Side-chain replacements in a minibinder against a bacterial (2Fe-2S)-binding protein

The target was a bacterial (2Fe-2S)-binding protein: MSETKMTEAPQRTDVKVDIDRAMAHETHSLRSGLGLMALQRKTELIEYDCKEADCGICLFRVISGEENLSPVTKKEADFLQAMRCDPNERLACQCRVFGDVKIRIEGDPED

The starting binder was: SYSRAEKRAIVRRLGRKAEAEMLANGETPMQRYMKVWKEFEAIVGGASIEEFNPLYDEVLLAEAAAEQ

Predicted complex (target, then binder):
Amino acid sequence: MSETKMTEAPQRTDVKVDIDRAMAHETHSLRSGLGLMALQRKTELIEYDCKEADCGICLFRVISGEENLSPVTKKEADFLQAMRCDPNERLACQCRVFGDVKIRIEGDPED
Amino acid sequence: SYSRAEKRAIVRRLGRKAEAEMLANGETPMQRYMKVWKEFEAIVGGASIEEFNPLYDEVLLAEAAAEQ
Repeated sequence: MSETKMTEAPQRTDVKVDIDRAMAHETHSLRSGLGLMALQRKTELIEYDCKEADCGICLFRVISGEENLSPVTKKEADFLQAMRCDPNERLACQCRVFGDVKIRIEGDPED
Repeated sequence: SYSRAEKRAIVRRLGRKAEAEMLANGETPMQRYMKVWKEFEAIVGGASIEEFNPLYDEVLLAEAAAEQ
């Protein structure tokens, strides 16, 4: 019984998303439960194309807070396995954020 | 079948129900999300996660706006 009211996740609160890519570091605030794609117009560090776990453009690595991301979707799991991605890699188009998370994106955003 | 506005209203109703259960039972916001998706799929039939997620975002953003 007990306790759960002390641990009640504030589902109506914002969480922090720290994004590292090359030399860039950004911290964004996101309402808990939103998809990472909600940051699409606030940062250029995460790139998207298909948005259906089919192209891999939005691939990222979880540095911390992996438990705060929504479970891997079926399409996402198929893609990650087929492309032999690391266990801590996810597709941003498939992720919702429920707590603080730090991610890293490989590669410079080439022009 | 349901219009997009009706689907959003369904998501909003299910979200409020799941939030009440979350507060009563100590469930997490992630569990709230999963419950809403499951019930939405059952009601709408043939729904995809790609259709659901934008509606869920809209509901959460509306809740945030109402809090302010």

All structures and binding effects described here came from computation rather than measurement.

The Asp57Lys, Leu60Ala, Glu67Leu variant showed greatly reduced predicted binding compared with its parent, the starting binder. In the parent's third helix, Asp57 formed a salt bridge with target Arg96, Leu60 lay against target Gly33 and Leu34, and Glu67 paired with target Arg12 and Arg31. The variant could not be placed reliably, perhaps because it gave up charge pairing and nonpolar contact together.

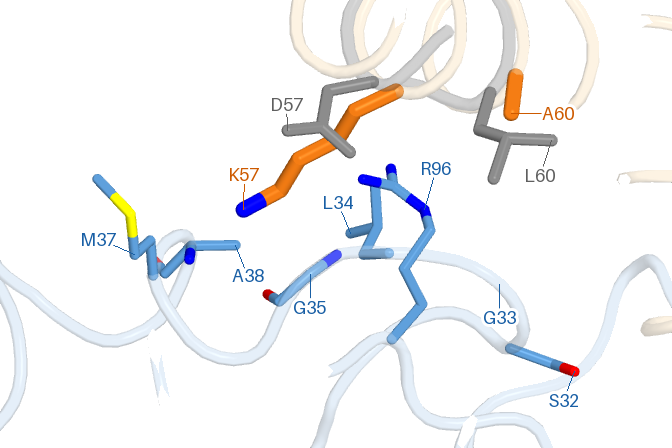
Asp57Lys and Leu60Ala near target Gly33, Leu34 and Arg96, with old side chains gray, new ones orange and target residues blue. Dashes in these pictures mark polar contacts in a single prediction; a bond that most other predictions lack is treated as absent in the text.

With Glu19Pro and Tyr33Ala introduced, the binder's predicted affinity fell sharply. Glu19, in the first helix, had paired with target Arg12, while Tyr33, in the second, had rested on target Arg96 and Phe98. No dependable complex emerged. Proline can disrupt a helix and alanine cannot fill a ring's space, so either could have been responsible.

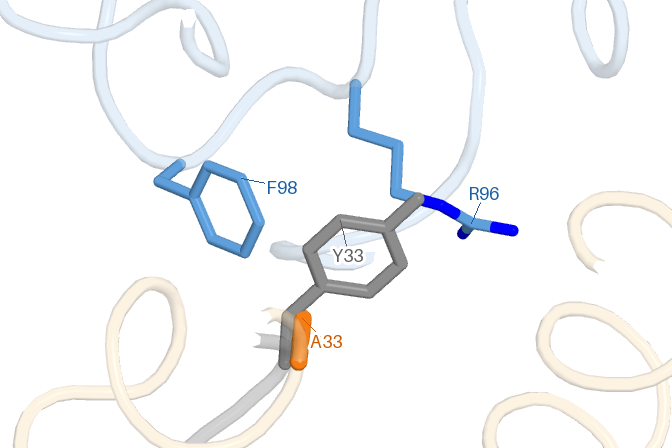
Tyr33Ala beside target Arg96 and Phe98.

In the presence of Glu19Thr and Arg32Ala, modelled binding appeared greatly diminished, and the binder's position became uncertain. Threonine lacked the charge that Glu19 offered target Arg12, and alanine could not reproduce the hydrogen bond from binder Arg32 to target Gln11.

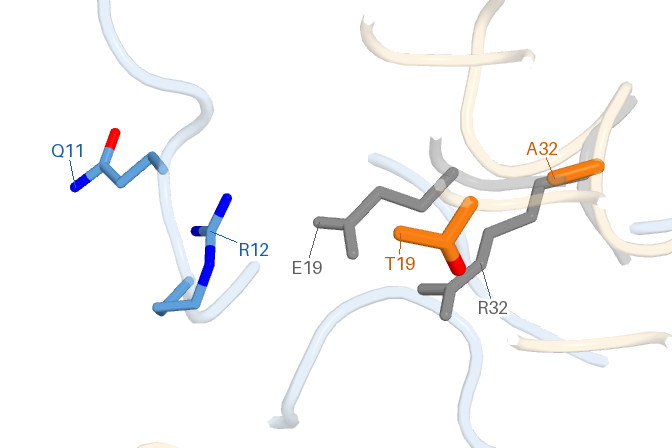
Glu19Thr and Arg32Ala with target Gln11 and Arg12.

The Leu60Lys variant's computed binding fell far short of the parent's. Its contacts could not be trusted, but a charged amine was plausibly a poor substitute for leucine against the target loop at Gly33 and Leu34.

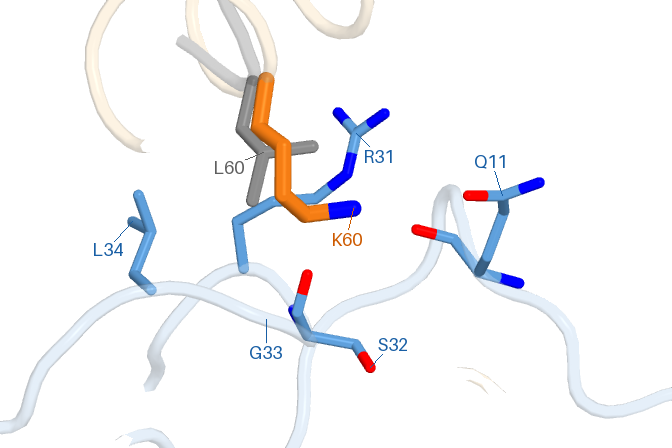
Leu60Lys beside the target segment from Arg31 to Leu34.

The Gly26His, Pro29Ala variant showed reduced predicted binding. Binder position 26, in a loop, made no lasting target contact with either residue. Pro29, in the second helix, had touched target Gln11 and Phe98, whereas alanine reached only Phe98. Binder Met30 also lost target Ser70, suggesting looser packing in this region.

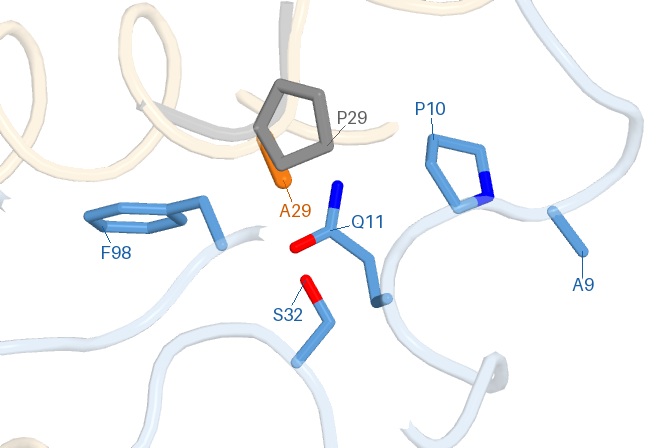
Pro29Ala near target Gln11, Ser32 and Phe98.

With Leu23Lys and Glu67Gln introduced, computed affinity dropped steeply, leaving no reliable bound structure. Binder Leu23 had no persistent target contact, while neutral glutamine could not preserve Glu67's salt bridges to target Arg12 and Arg31. A shift toward positive charge may have suited these arginines poorly, although the replacements were not separated.

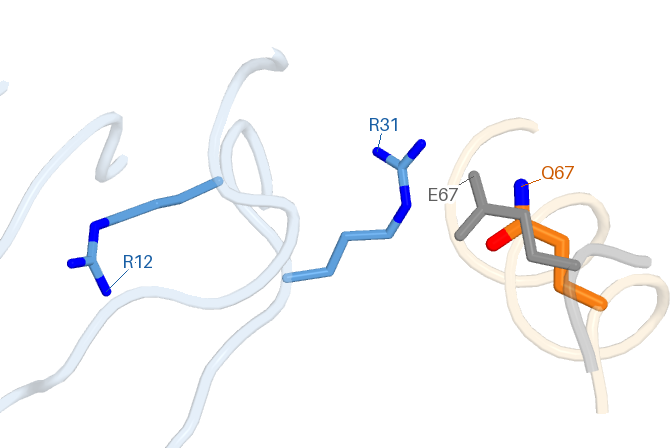
Glu67Gln with target Arg12 and Arg31.

In the presence of Glu50Tyr, Leu60Phe and Glu67Tyr, predicted binding appeared much weaker. These third-helix replacements removed the acids that paired with target Lys75, Arg12 and Arg31, and enlarged the side chain facing target Gly33 and Leu34. Without a trustworthy complex, lost charge pairing could not be distinguished from crowding.

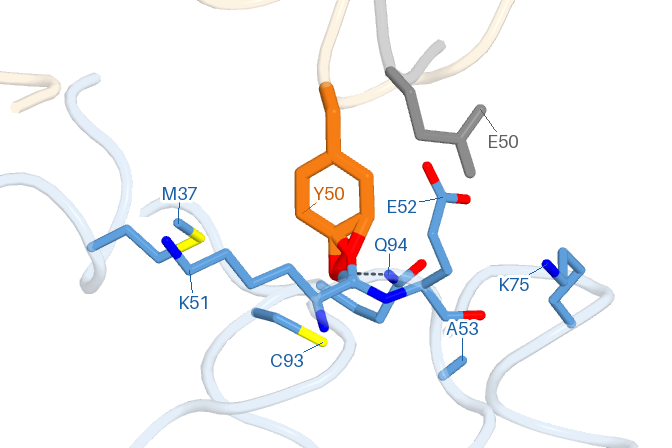
Glu50Tyr near target Lys51, Glu52 and Lys75.

The Leu23Phe, Ala64Asp, Glu67Pro variant underperformed the parent in modelled binding. Binder Asp64 formed salt bridges with target Arg12 and Arg31, the former partners of Glu67, while Pro67 and Phe23 made no sustained contact. Binder Glu19 lost its pairing with target Arg12, and binder Met22 and Pro29 lost target Gln11. The new pairings apparently did not offset these losses or possible helix strain from proline.

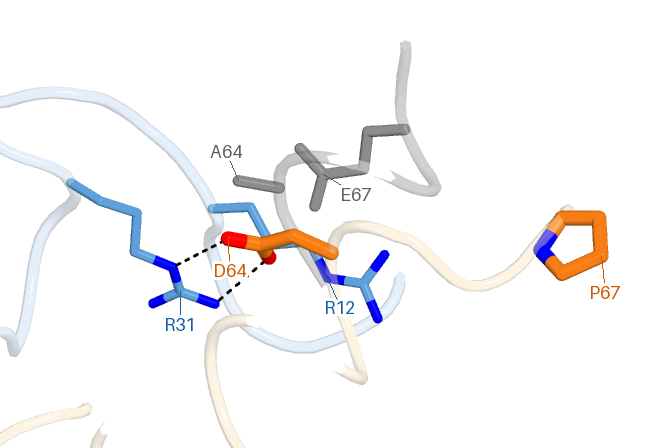
Ala64Asp and Glu67Pro with target Arg12 and Arg31.

The Ala64Trp variant showed improved predicted binding. Alanine, in the third helix, had only grazed target Arg31. Tryptophan spread across target Asp14, Ser29, Leu30, Arg31 and Leu34, mostly strand residues, and hydrogen-bonded to Asp14. Binder Leu60 also gained contact with target Arg31, although binder Pro29 and Met30 lost some packing. The indole probably suited this site by combining a broad surface with a hydrogen-bond donor. This variant became the parent.

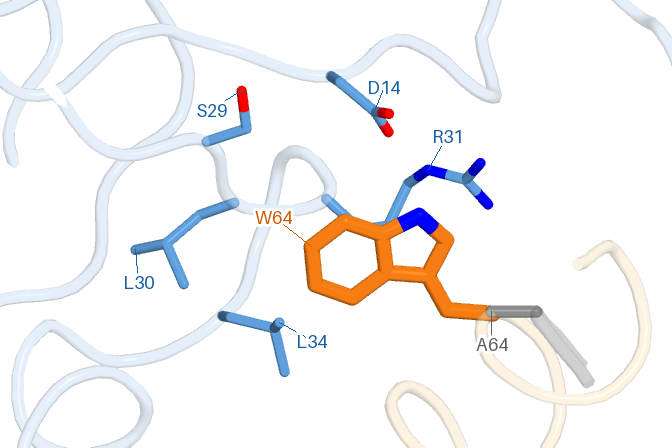
Ala64Trp with target Asp14, Ser29, Leu30, Arg31 and Leu34.

With Pro29Glu and Ile43Gln introduced, predicted affinity rose. In this parent, Pro29 touched target Ser32. Glutamate kept that contact, reached target Phe98 and formed a salt bridge with target Arg31. Binder Glu63 also paired with Arg31, while binder Arg32 came close to that like charge. Better charge matching was a plausible cause, but Gln43 may have contributed, even though neither residue at that position steadily touched the target. Both replacements were carried forward.

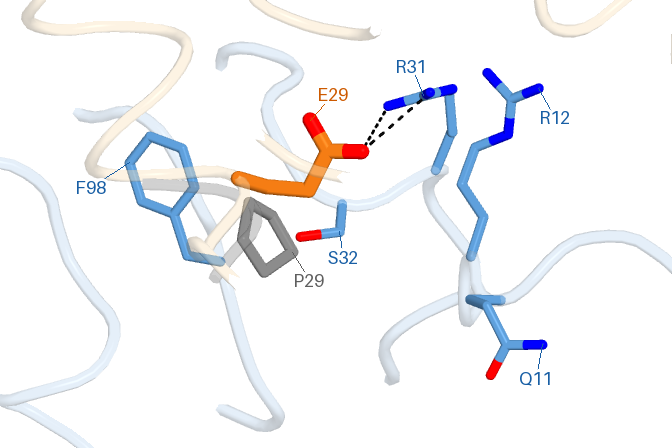
Pro29Glu near target Arg31, Ser32 and Phe98.

In the presence of Glu19Phe, Leu23Val and Tyr33Phe, computed binding appeared enhanced. Binder Phe19 gave up the salt bridge to target Arg12 and merely brushed target Arg31, and binder Val23 scarcely reached target Ala9. Phe33 retained tyrosine's contacts with target Arg96 and Phe98, suggesting that the hydroxyl was dispensable. Binder Glu63 gained packing against target Arg31, but the contacts did not clearly explain the improvement. All three replacements entered the parent.

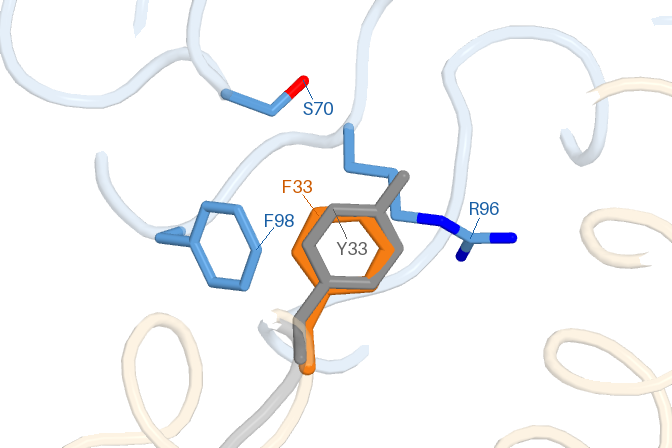
Tyr33Phe with target Ser70, Arg96 and Phe98.

The Leu60Lys variant of this parent badly underperformed it in predicted binding. Lysine still touched target Gly33 and Leu34 and added a hydrogen bond to the backbone of target Ser32. However, its charge sat near target Arg31, where leucine had packed, and binder Glu29 lost its salt bridge to that arginine. Repulsion probably outweighed the hydrogen bond, consistent with the earlier Leu60Lys result.

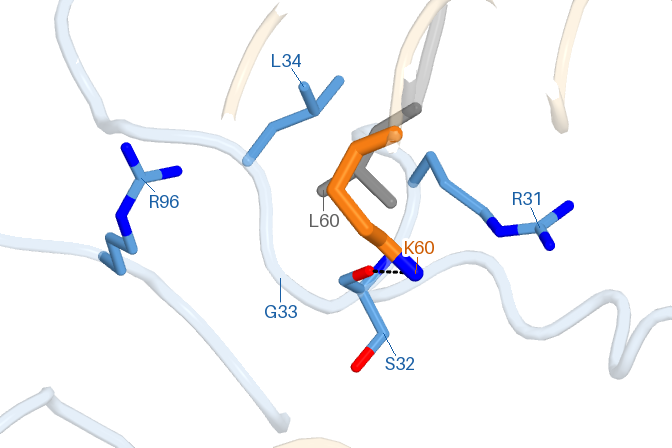
Leu60Lys with target Arg31, Ser32, Gly33 and Leu34.

The Asp57Gly, Trp64Thr variant showed far weaker modelled binding and had no dependable placement. Binder Asp57 had touched target Leu34, hydrogen-bonded to the backbone of target Gly35 and paired with target Arg96. Glycine offered no side chain and may have loosened the helix, while threonine was probably too small to span tryptophan's site.

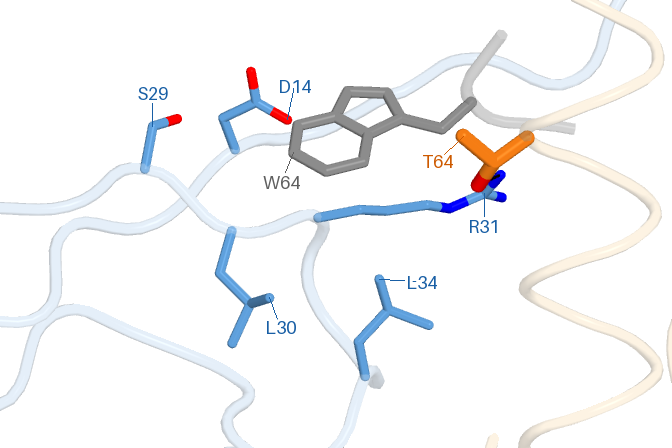
Trp64Thr near target Asp14, Arg31 and Leu34.

With Arg32Glu, Phe33Ile and Asp57Gly introduced, expected affinity fell steeply, and the bound arrangement was uncertain. Reversing the charge at binder position 32 might have eased repulsion from target Arg31. Any such benefit was apparently overwhelmed by removing the ring and the acid that met target Arg96.

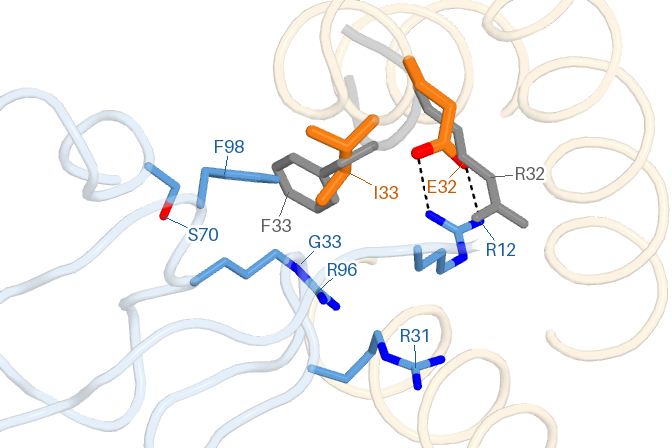
Phe33Ile and Arg32Glu near target Arg31, Arg96 and Phe98.

In the presence of Tyr56Arg, predicted binding appeared severely diminished. Tyr56, in the third helix, had leaned on target Arg96, whereas arginine found no stable partner. Binder Asn53 gained packing on Arg96, but binder Glu29 and Glu50 lost their salt bridges to target Arg31 and Lys75, respectively. A like charge near Arg96 may have shifted the wider interface.

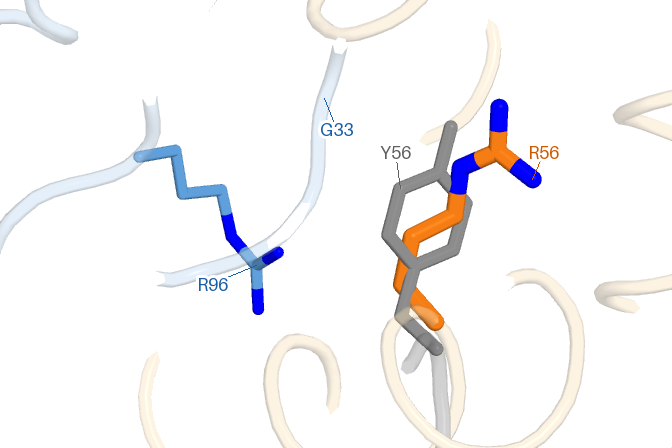
Tyr56Arg with target Gly33 and Arg96.

The Phe19Asp, Glu50Lys, Trp64Lys variant's computed binding lagged far behind the parent's. Binder Asp19 paired with target Arg12, and binder Lys50 exchanged the salt bridge to target Lys75 for a hydrogen bond to the backbone of target Cys50. Binder Lys64 bonded to the backbone of target Arg12, but lost most of tryptophan's packing and brought positive charge beside target Arg31. The new polar contacts seemed insufficient compensation.

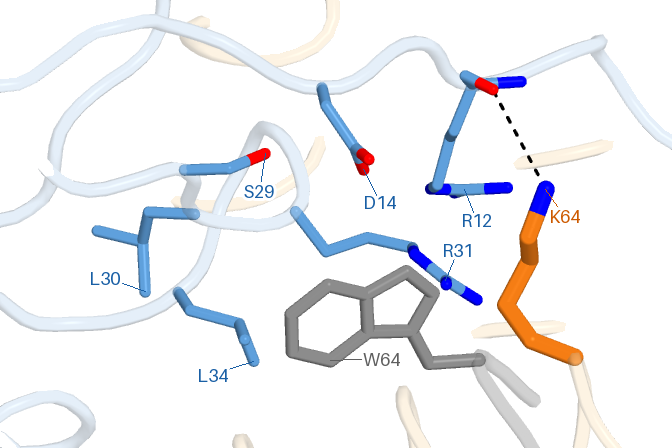
Trp64Lys near target Arg12, Asp14 and Arg31.

The Phe33Ile variant showed greatly reduced predicted binding. Isoleucine still touched target Arg96 and Phe98, but binder Met34, Tyr56 and Asp57 lost their packing against target Pro71, Arg96 and Leu34, respectively. Since tyrosine and phenylalanine were both accommodated, a flat ring probably supported the surrounding contacts in a way that a branched side chain could not.

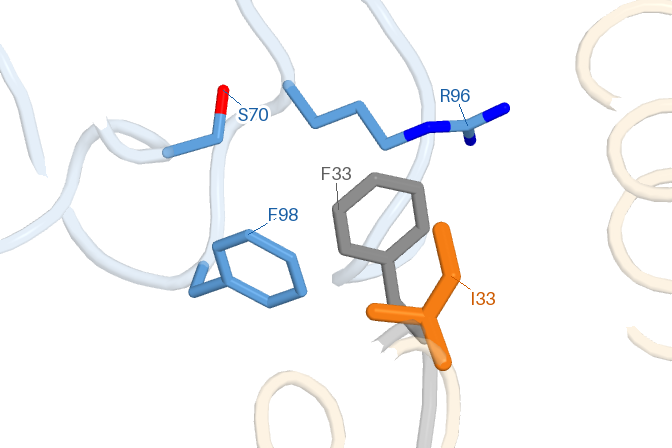
Phe33Ile with target Ser70, Arg96 and Phe98.

The best design carried Glu19Phe, Leu23Val, Pro29Glu, Tyr33Phe, Ile43Gln and Ala64Trp, and was predicted to bind far better than the starting binder. Its sequence was: SYSRAEKRAIVRRLGRKAFAEMVANGETEMQRFMKVWKEFEAQVGGASIEEFNPLYDEVLLAEWAAEQ

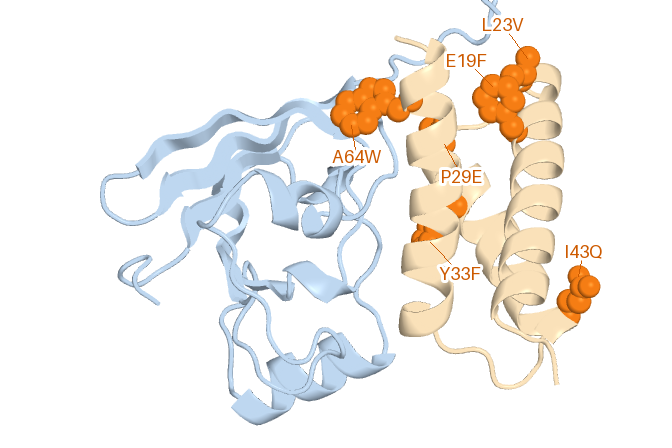
The final complex, with the target pale blue, the binder pale orange and side chains that differ from the start as orange spheres.

Overall, the predictions favored an interface carried by the binder's second and third helices, with aromatic, nonpolar and acidic side chains around target Arg31, Leu34 and Arg96. Single replacements gave the clearest guidance: tryptophan at binder position 64 to cover the strands and bond to target Asp14, leucine at 60 against the target loop, an aromatic ring at 33 against target Arg96 and Phe98, and tyrosine at 56 beside the same arginine.

The predictions also favored acids at binder positions 29, 63 and 67 around target Arg31, at 57 facing target Arg96, and at 50 facing target Lys75, although that evidence came from contacts and combined replacements. They disfavored adding positive charge near the target's arginines and giving up the rings at binder positions 33, 56 and 64, even when a replacement kept some contacts or gained a hydrogen bond.